Side-chain requirements for a minibinder against a Bacillaceae GAF domain

A helix lying across this site must cover nonpolar side chains while accommodating the charged and polar groups scattered among them. Burying the former is generally favourable, whereas burying the latter costs hydration that new partners must repay. The target is a GAF domain-containing protein from Bacillaceae, possibly a single domain of it, and the minibinder has 65 residues.

Target sequence: MRKSDFLDELRLEIGLAYDYALNQQDFIMRILKTIHAVAKKQITLTIHSYKNKKLELSYALGIRGLTREQELLGQGFLFADTMKMVTYVQRGRDHVLYLPIYDKDKLLYIISIKLMDTDYVVSKQDIIFAQELIQFIQAKQSSFQK

Starting binder: HMTREEQIEATTREYFRAEQQFILTLMQKEAVPPDSPEGRAAERRLDELQARMDALMARLRELEA

In silico complex, binder last:
Amino acid sequence: MRKSDFLDELRLEIGLAYDYALNQQDFIMRILKTIHAVAKKQITLTIHSYKNKKLELSYALGIRGLTREQELLGQGFLFADTMKMVTYVQRGRDHVLYLPIYDKDKLLYIISIKLMDTDYVVSKQDIIFAQELIQFIQAKQSSFQK
Amino acid sequence: HMTREEQIEATTREYFRAEQQFILTLMQKEAVPPDSPEGRAAERRLDELQARMDALMARLRELEA
Repeated sequence: MRKSDFLDELRLEIGLAYDYALNQQDFIMRILKTIHAVAKKQITLTIHSYKNKKLELSYALGIRGLTREQELLGQGFLFADTMKMVTYVQRGRDHVLYLPIYDKDKLLYIISIKLMDTDYVVSKQDIIFAQELIQFIQAKQSSFQK
Repeated sequence: HMTREEQIEATTREYFRAEQQFILTLMQKEAVPPDSPEGRAAERRLDELQARMDALMARLRELEA
């Protein structure tokens, strides 16, 4: 499957995730499960929630050996609104995208997409897809608040 | 003493603890001028955390092999 076809399949399935979602949390969970299922490779997806100047791992999919309820606390916070829209990091044989999700100027959480031990090449197409996903999630947040 | 599964769990916790610090350090770096002393210190910290996460992931792969 060509990368453009793969990313288009993800776009279609993510649109369906919105159509079937019951609320914002369900929407995000459907997106993560969709990405995990369509990728067909070992990938890890996490959500780090940001509140009260603390960053906490609140959800993980495709991880072994970590409990969801373990609290992780961070320090050294300034302003949450300074994170780039998408950050790509290569860690050895792993590729990580960090997707910050805002409500206006307030950082709510960070989604990570980790491609583990793969020959998948992260390119501009993947960065554009991640940016589009951020914008889609942010644009649809108000539709669940009513 | 520690089982293989217990070692995997502990190493996984350390990996995600290091990643939490990496994300917080990214946020700190983006909050300051890139050529400031604070920006340079954040960049060095990111490099250290990345090396640590690489080592922890290599350890996880050894444990799971």

All structures and binding effects described here are computed, and none is measured. Initially, binder helix 1 runs across the target's strands and adjoining loops, while helix 2 meets target R91, D94 and M116. Each mutant is built on and compared with the incumbent, the best design so far. Substitutions always refer to the binder.

(1) E19->F, in helix 1, gives a large predicted loss. The glutamate forms salt bridges with target R91 and K114 and a hydrogen bond with Y98. Phenylalanine can supply none of these, which may explain why the mutant cannot be placed reliably on the target.

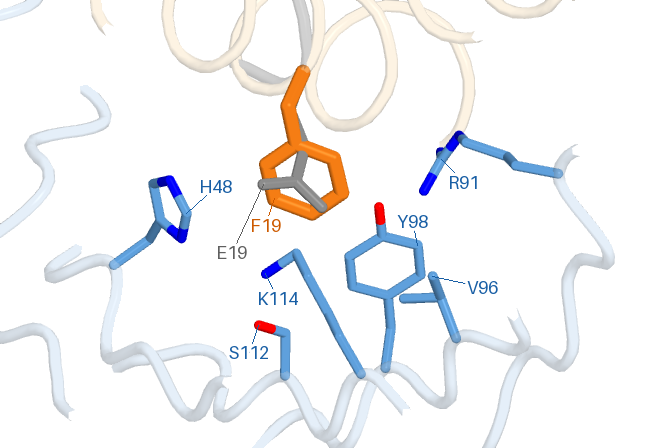
E19->F overlaid on the earlier pose near target R91, Y98 and K114, with the old side chain gray, the new one orange and target residues blue. Here and below, any dashes link polar atoms that lie close in one sampled model; some don't hold up in repeat predictions, and the text doesn't count them.

(2) With Q20->T, in helix 1, predicted affinity increases. Glutamine hydrogen-bonds to the backbone of target L55, whereas threonine hydrogen-bonds to target H48 and packs against both residues. The shorter polar side chain seems to fit this strand surface better. Binder Y15 also gains contacts with target I63 and K114, although binder E19 loses target R91 and Y98. This mutant becomes the incumbent.

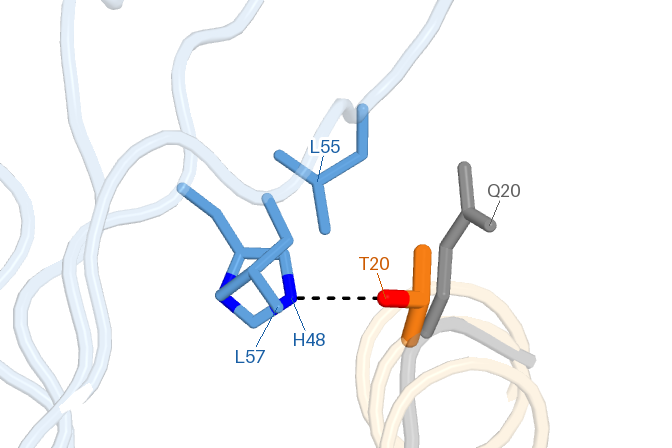
Q20->T near target H48, L55 and L57, with the old binder overlaid on the new pose.

(3) E19->Q is predicted to be harmless, without improving on the incumbent. The salt bridge to target K114 gives way to hydrogen bonds with target T46 and S112. Polar partnering, with or without a charge, thus appears sufficient here.

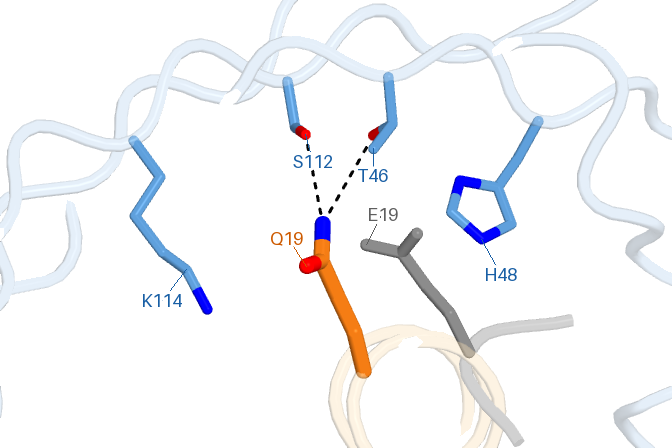
E19->Q among target T46, H48, S112 and K114.

(4) The mutant L26->R + E30->S + D47->N is predicted to bind far worse. In helix 1, leucine's packing on target V89 and Y98 is replaced by an arginine contact with T87, and the serine only grazes target T82. In helix 2, the asparagine forfeits a salt bridge to target R91. The pose shifts, and no single substitution can be blamed.

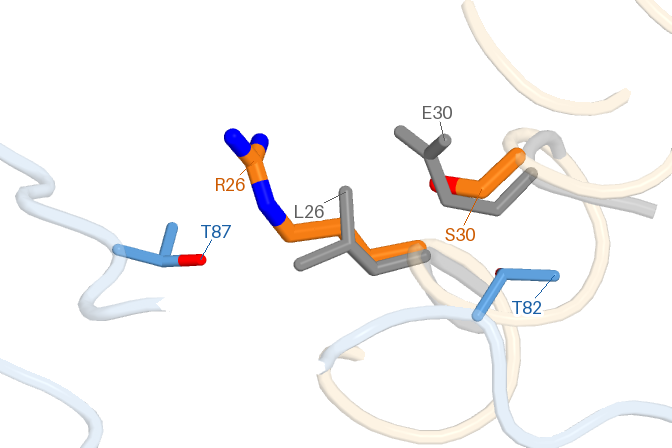
L26->R + E30->S near target T82 and T87, with the old binder overlaid on the new pose.

(5) T12->Y + E19->F + E43->K produces a large predicted loss, with no dependable pose. The threonine lies lightly against target I63 and R64, while the glutamates pair with target K114 and, from helix 2, R91. Phenylalanine at 19 may suffice to explain the result, given mutant 1, though placing lysine near an arginine could contribute.

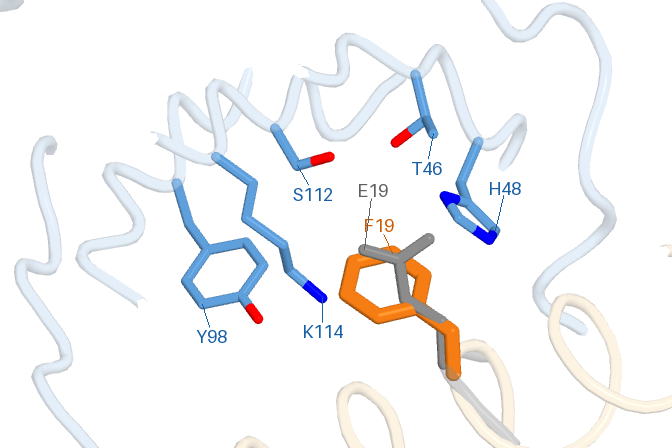
E19->F overlaid on the earlier pose near target H48, Y98 and K114.

(6) L24->V, in helix 1, is predicted to be helpful. Valine keeps leucine's contact with target L55 and adds G76, while binder T20 moves from target L55 to G74. A compact, beta-branched side chain plausibly sits well against this glycine-rich stretch. The new incumbent carries T20 and V24.

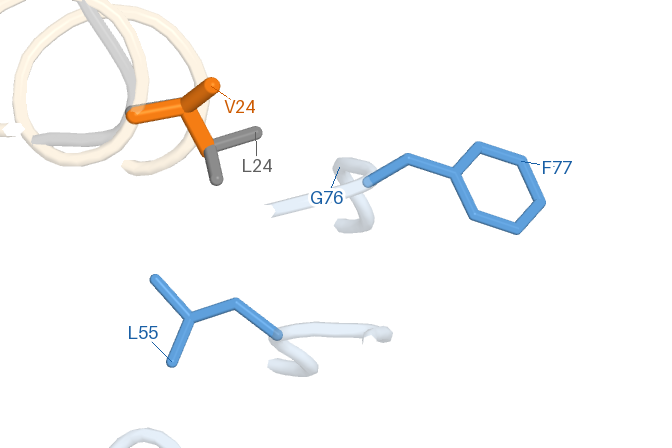
L24->V near target L55, G76 and F77, with the old binder overlaid on the new pose.

(7) For M27->H, late in helix 1, predicted affinity decreases. Methionine packs among target L78, M83 and I110. Histidine instead touches target M85 and hydrogen-bonds to T87 in a different pose, suggesting that a rigid polar ring substitutes poorly for a flexible nonpolar chain.

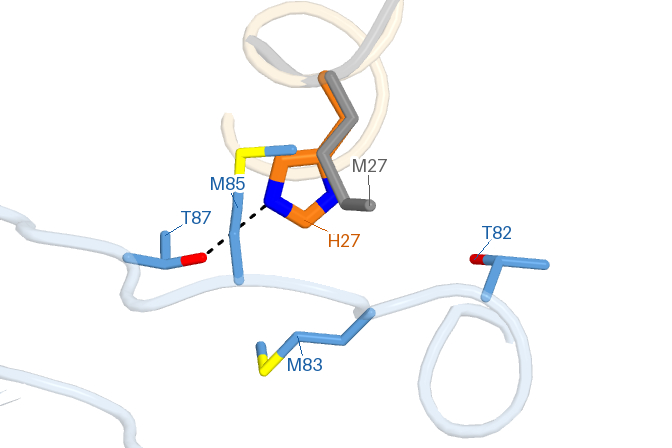
M27->H near target M83, M85 and T87, with the old binder overlaid on the new pose.

(8) F16->L + E19->D + V24->I, all in helix 1, yields a predicted gain. Leucine retains target L57 and A60 and reaches L73, giving up phenylalanine's contacts with T44, T46, I63 and L66. Aspartate preserves the salt bridge to target K114, and isoleucine adds target L78. Binder R17 and E64 also gain polar contacts with target L73 and R64, respectively. The credit cannot be divided, and all three substitutions join T20 in the incumbent.

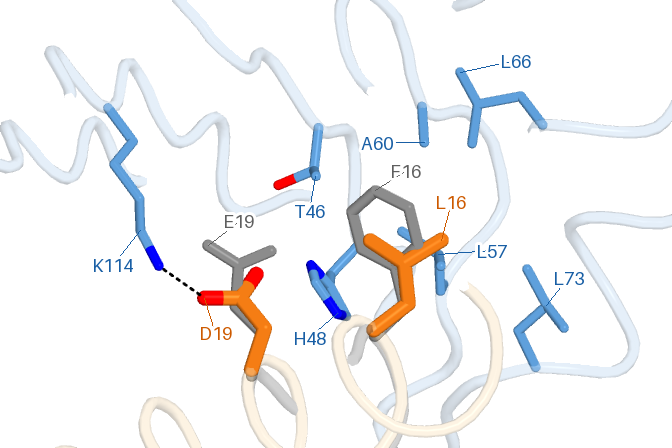
F16->L + E19->D near target L57, A60, L73 and K114.

(9) Y15->H, in helix 1, is predicted to be very harmful. Tyrosine packs against target I63 and hydrogen-bonds to K114, whereas histidine scarcely reaches the lysine and leaves I63. The smaller ring is probably too short to serve both partners.

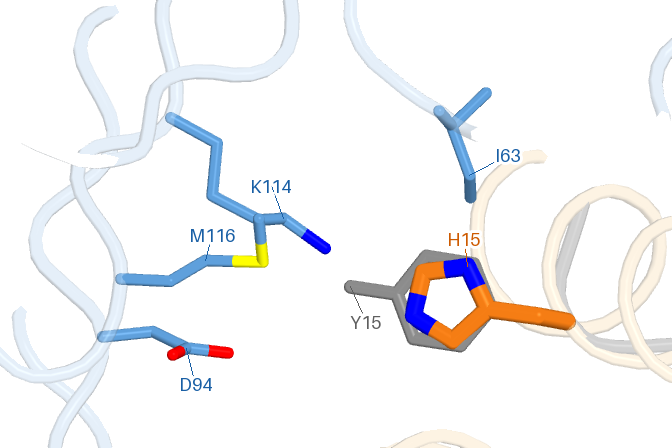
Y15->H near target I63, D94, K114 and M116.

(10) I23->L + E30->F + M57->T leaves predicted affinity about level, and the incumbent stays. Leucine keeps target H48, L55 and Y98 and adds I110. Phenylalanine, at a previously marginal position, packs on target T82 and T87, while threonine in helix 2 nearly loses target M116. Gains and losses may cancel.

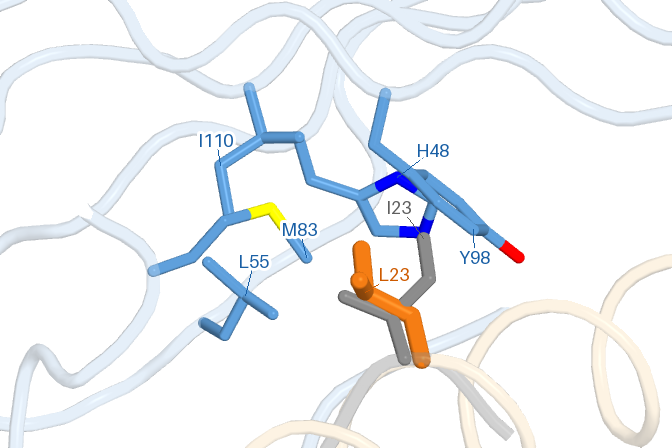
I23->L among target H48, L55, Y98 and I110.

(11) I24->Q brings a predicted loss. Glutamine touches the same target residues, L55, G76 and L78, but presumably pays to bury its amide among them. Binder T20 and Q21 also lose their contacts with target Q75.

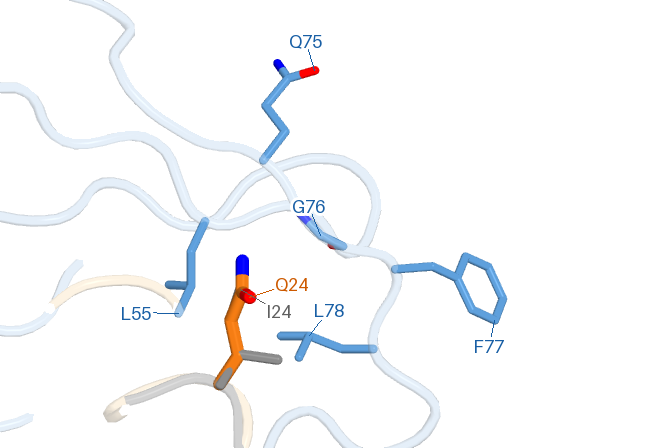
I24->Q near target L55, Q75, G76 and L78.

(12) With E9->P + L26->G + Q28->M, predicted affinity decreases sharply. Proline touches target G65 in place of T67, glycine abandons target V89 and Y98, and methionine loses glutamine's faint contact with target F77 and L78. Proline and glycine may also destabilize helix 1. As in mutant 4, the effect of removing L26 is not isolated.

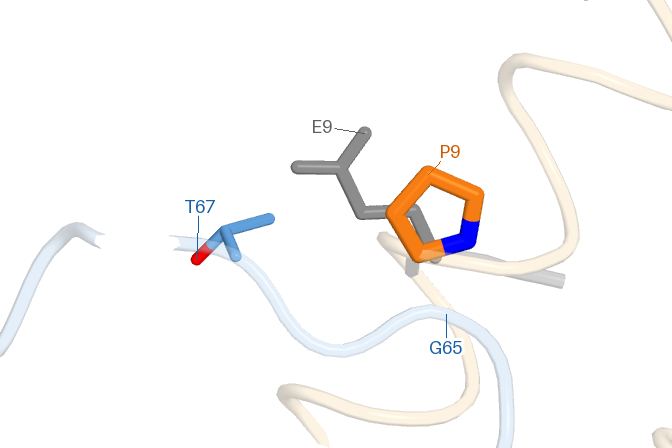
E9->P beside target G65 and T67.

(13) Y15->I is predicted to bind much worse. Isoleucine still packs on target I63 but cannot hydrogen-bond to K114, and helix 2 loses contacts with target R91 and M116. Nonpolar contact alone appears insufficient at this position.

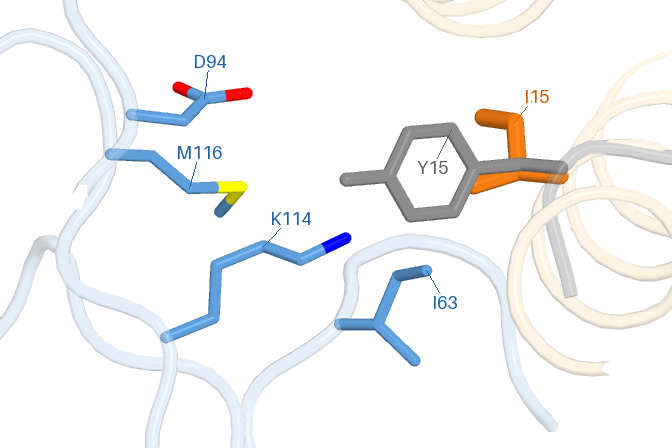
Y15->I near target I63, K114 and M116.

(14) E64->D, at the end of helix 2, is predicted to be neutral and is not retained. Both acids pack against target R64 and form a salt bridge with it, so the flexible arginine seems to accommodate either length.

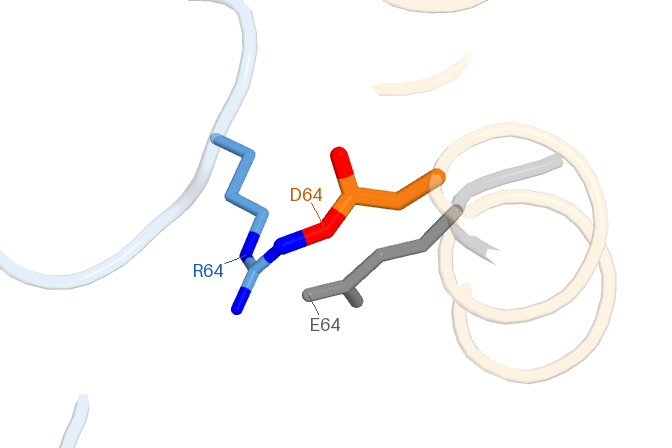
E64->D beside target R64.

(15) L46->Y, in helix 2, makes little predicted difference and leaves the incumbent in place. Leucine packs along target R91, whereas tyrosine only brushes V89. Binder Y15 loses its hydrogen bond to target K114 as binder D19 gains one to target Y98, a possible compensation.

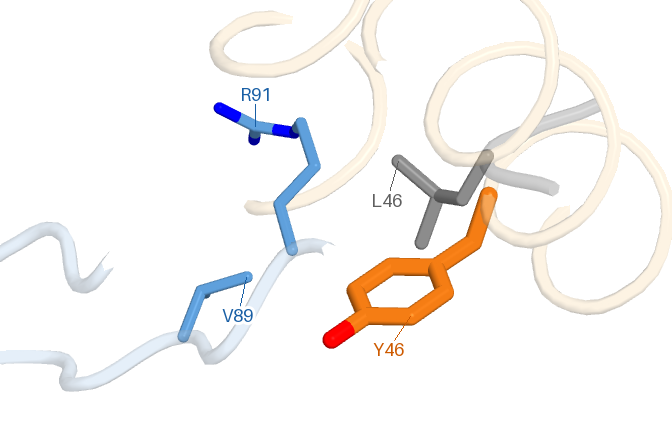
L46->Y near target V89 and R91.

(16) Y15->F + A31->M + E64->T is predicted to be harmful. Phenylalanine keeps target I63 but lacks the hydroxyl for K114. Methionine, ending helix 1, adds packing on target A80 and T82, and threonine touches target R64 without a salt bridge. Either lost polar interaction could be responsible.

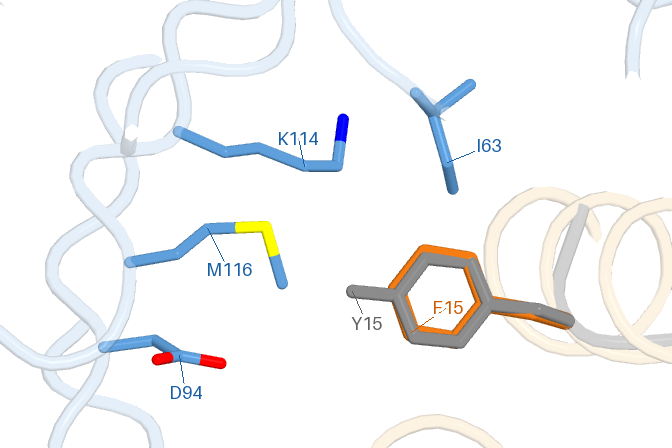
Y15->F near target I63, K114 and M116.

(17) F22->L, in helix 1, leaves predicted binding essentially unchanged and is not carried forward. The ring's packing on target V89 and R91 dwindles to light contact with R91 and Y98. New contacts from binder T12 and L16 to target L66 may offset this.

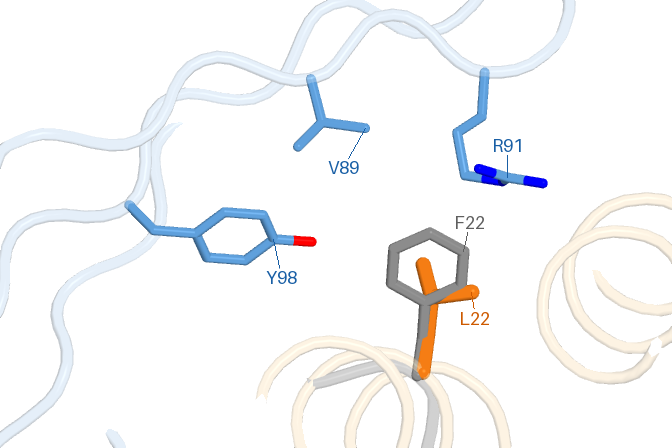
F22->L near target V89, R91 and Y98.

(18) T20->E results in a large predicted loss. Glutamate touches target H48 and L73 but loses threonine's hydrogen bond to H48 and its packing on G74 and Q75. Neighbouring helix 1 contacts with target L73 and A60 also disappear. The position probably suits a short, neutral side chain better than a long, charged one.

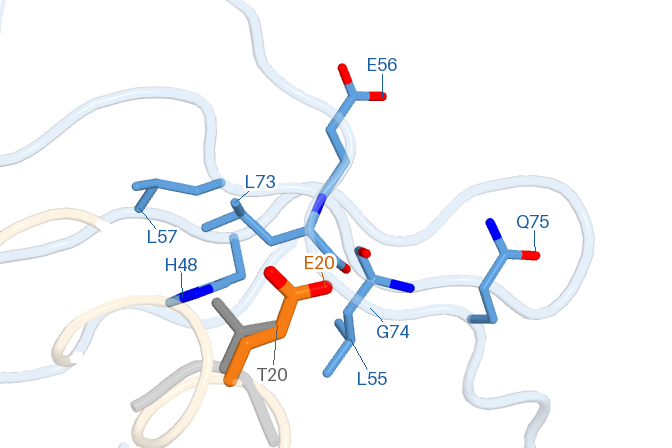
T20->E near target H48, L73, G74 and Q75.

The best design is mutant 8, which differs from the start by F16->L + E19->D + Q20->T + L24->I. It has a confidently modelled interface and is predicted to bind far better than the starting binder.

Final binder: HMTREEQIEATTREYLRADTQFIITLMQKEAVPPDSPEGRAAERRLDELQARMDALMARLRELEA

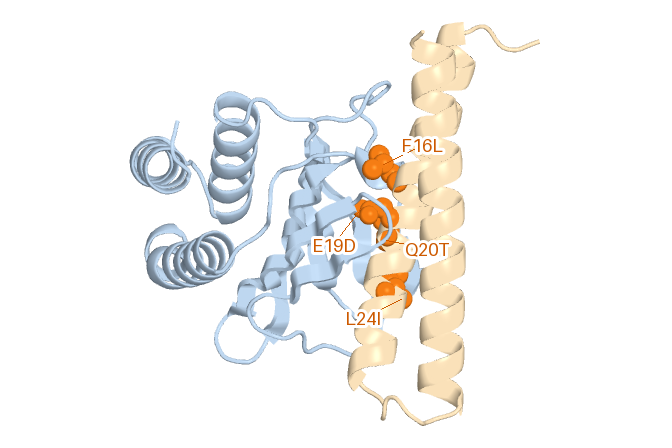
The final complex, with the target pale blue, the binder pale orange and side chains that differ from the start shown as orange spheres.

The predictions favor an interface carried by helix 1, with three polar positions matched to the target. Position 15 prefers tyrosine, which spans target I63 and K114. Position 19 suits an acid near target K114, although glutamine is tolerated, and position 20 prefers threonine against target H48.

Around these, the models favor nonpolar side chains: leucine at 16 over target L57 and A60, isoleucine or leucine at 23, a beta-branched residue at 24, and methionine at 27 among target L78, M83 and I110. Leucine at 26 and the helix 2 acids facing target R91 seem worth keeping, though their losses are tested only in combination. Positions 22, 46 and 64 allow some variation. The predictions argue against replacing Y15, and against phenylalanine at 19, glutamate at 20, glutamine at 24, histidine at 27 and, less certainly, proline or glycine within helix 1.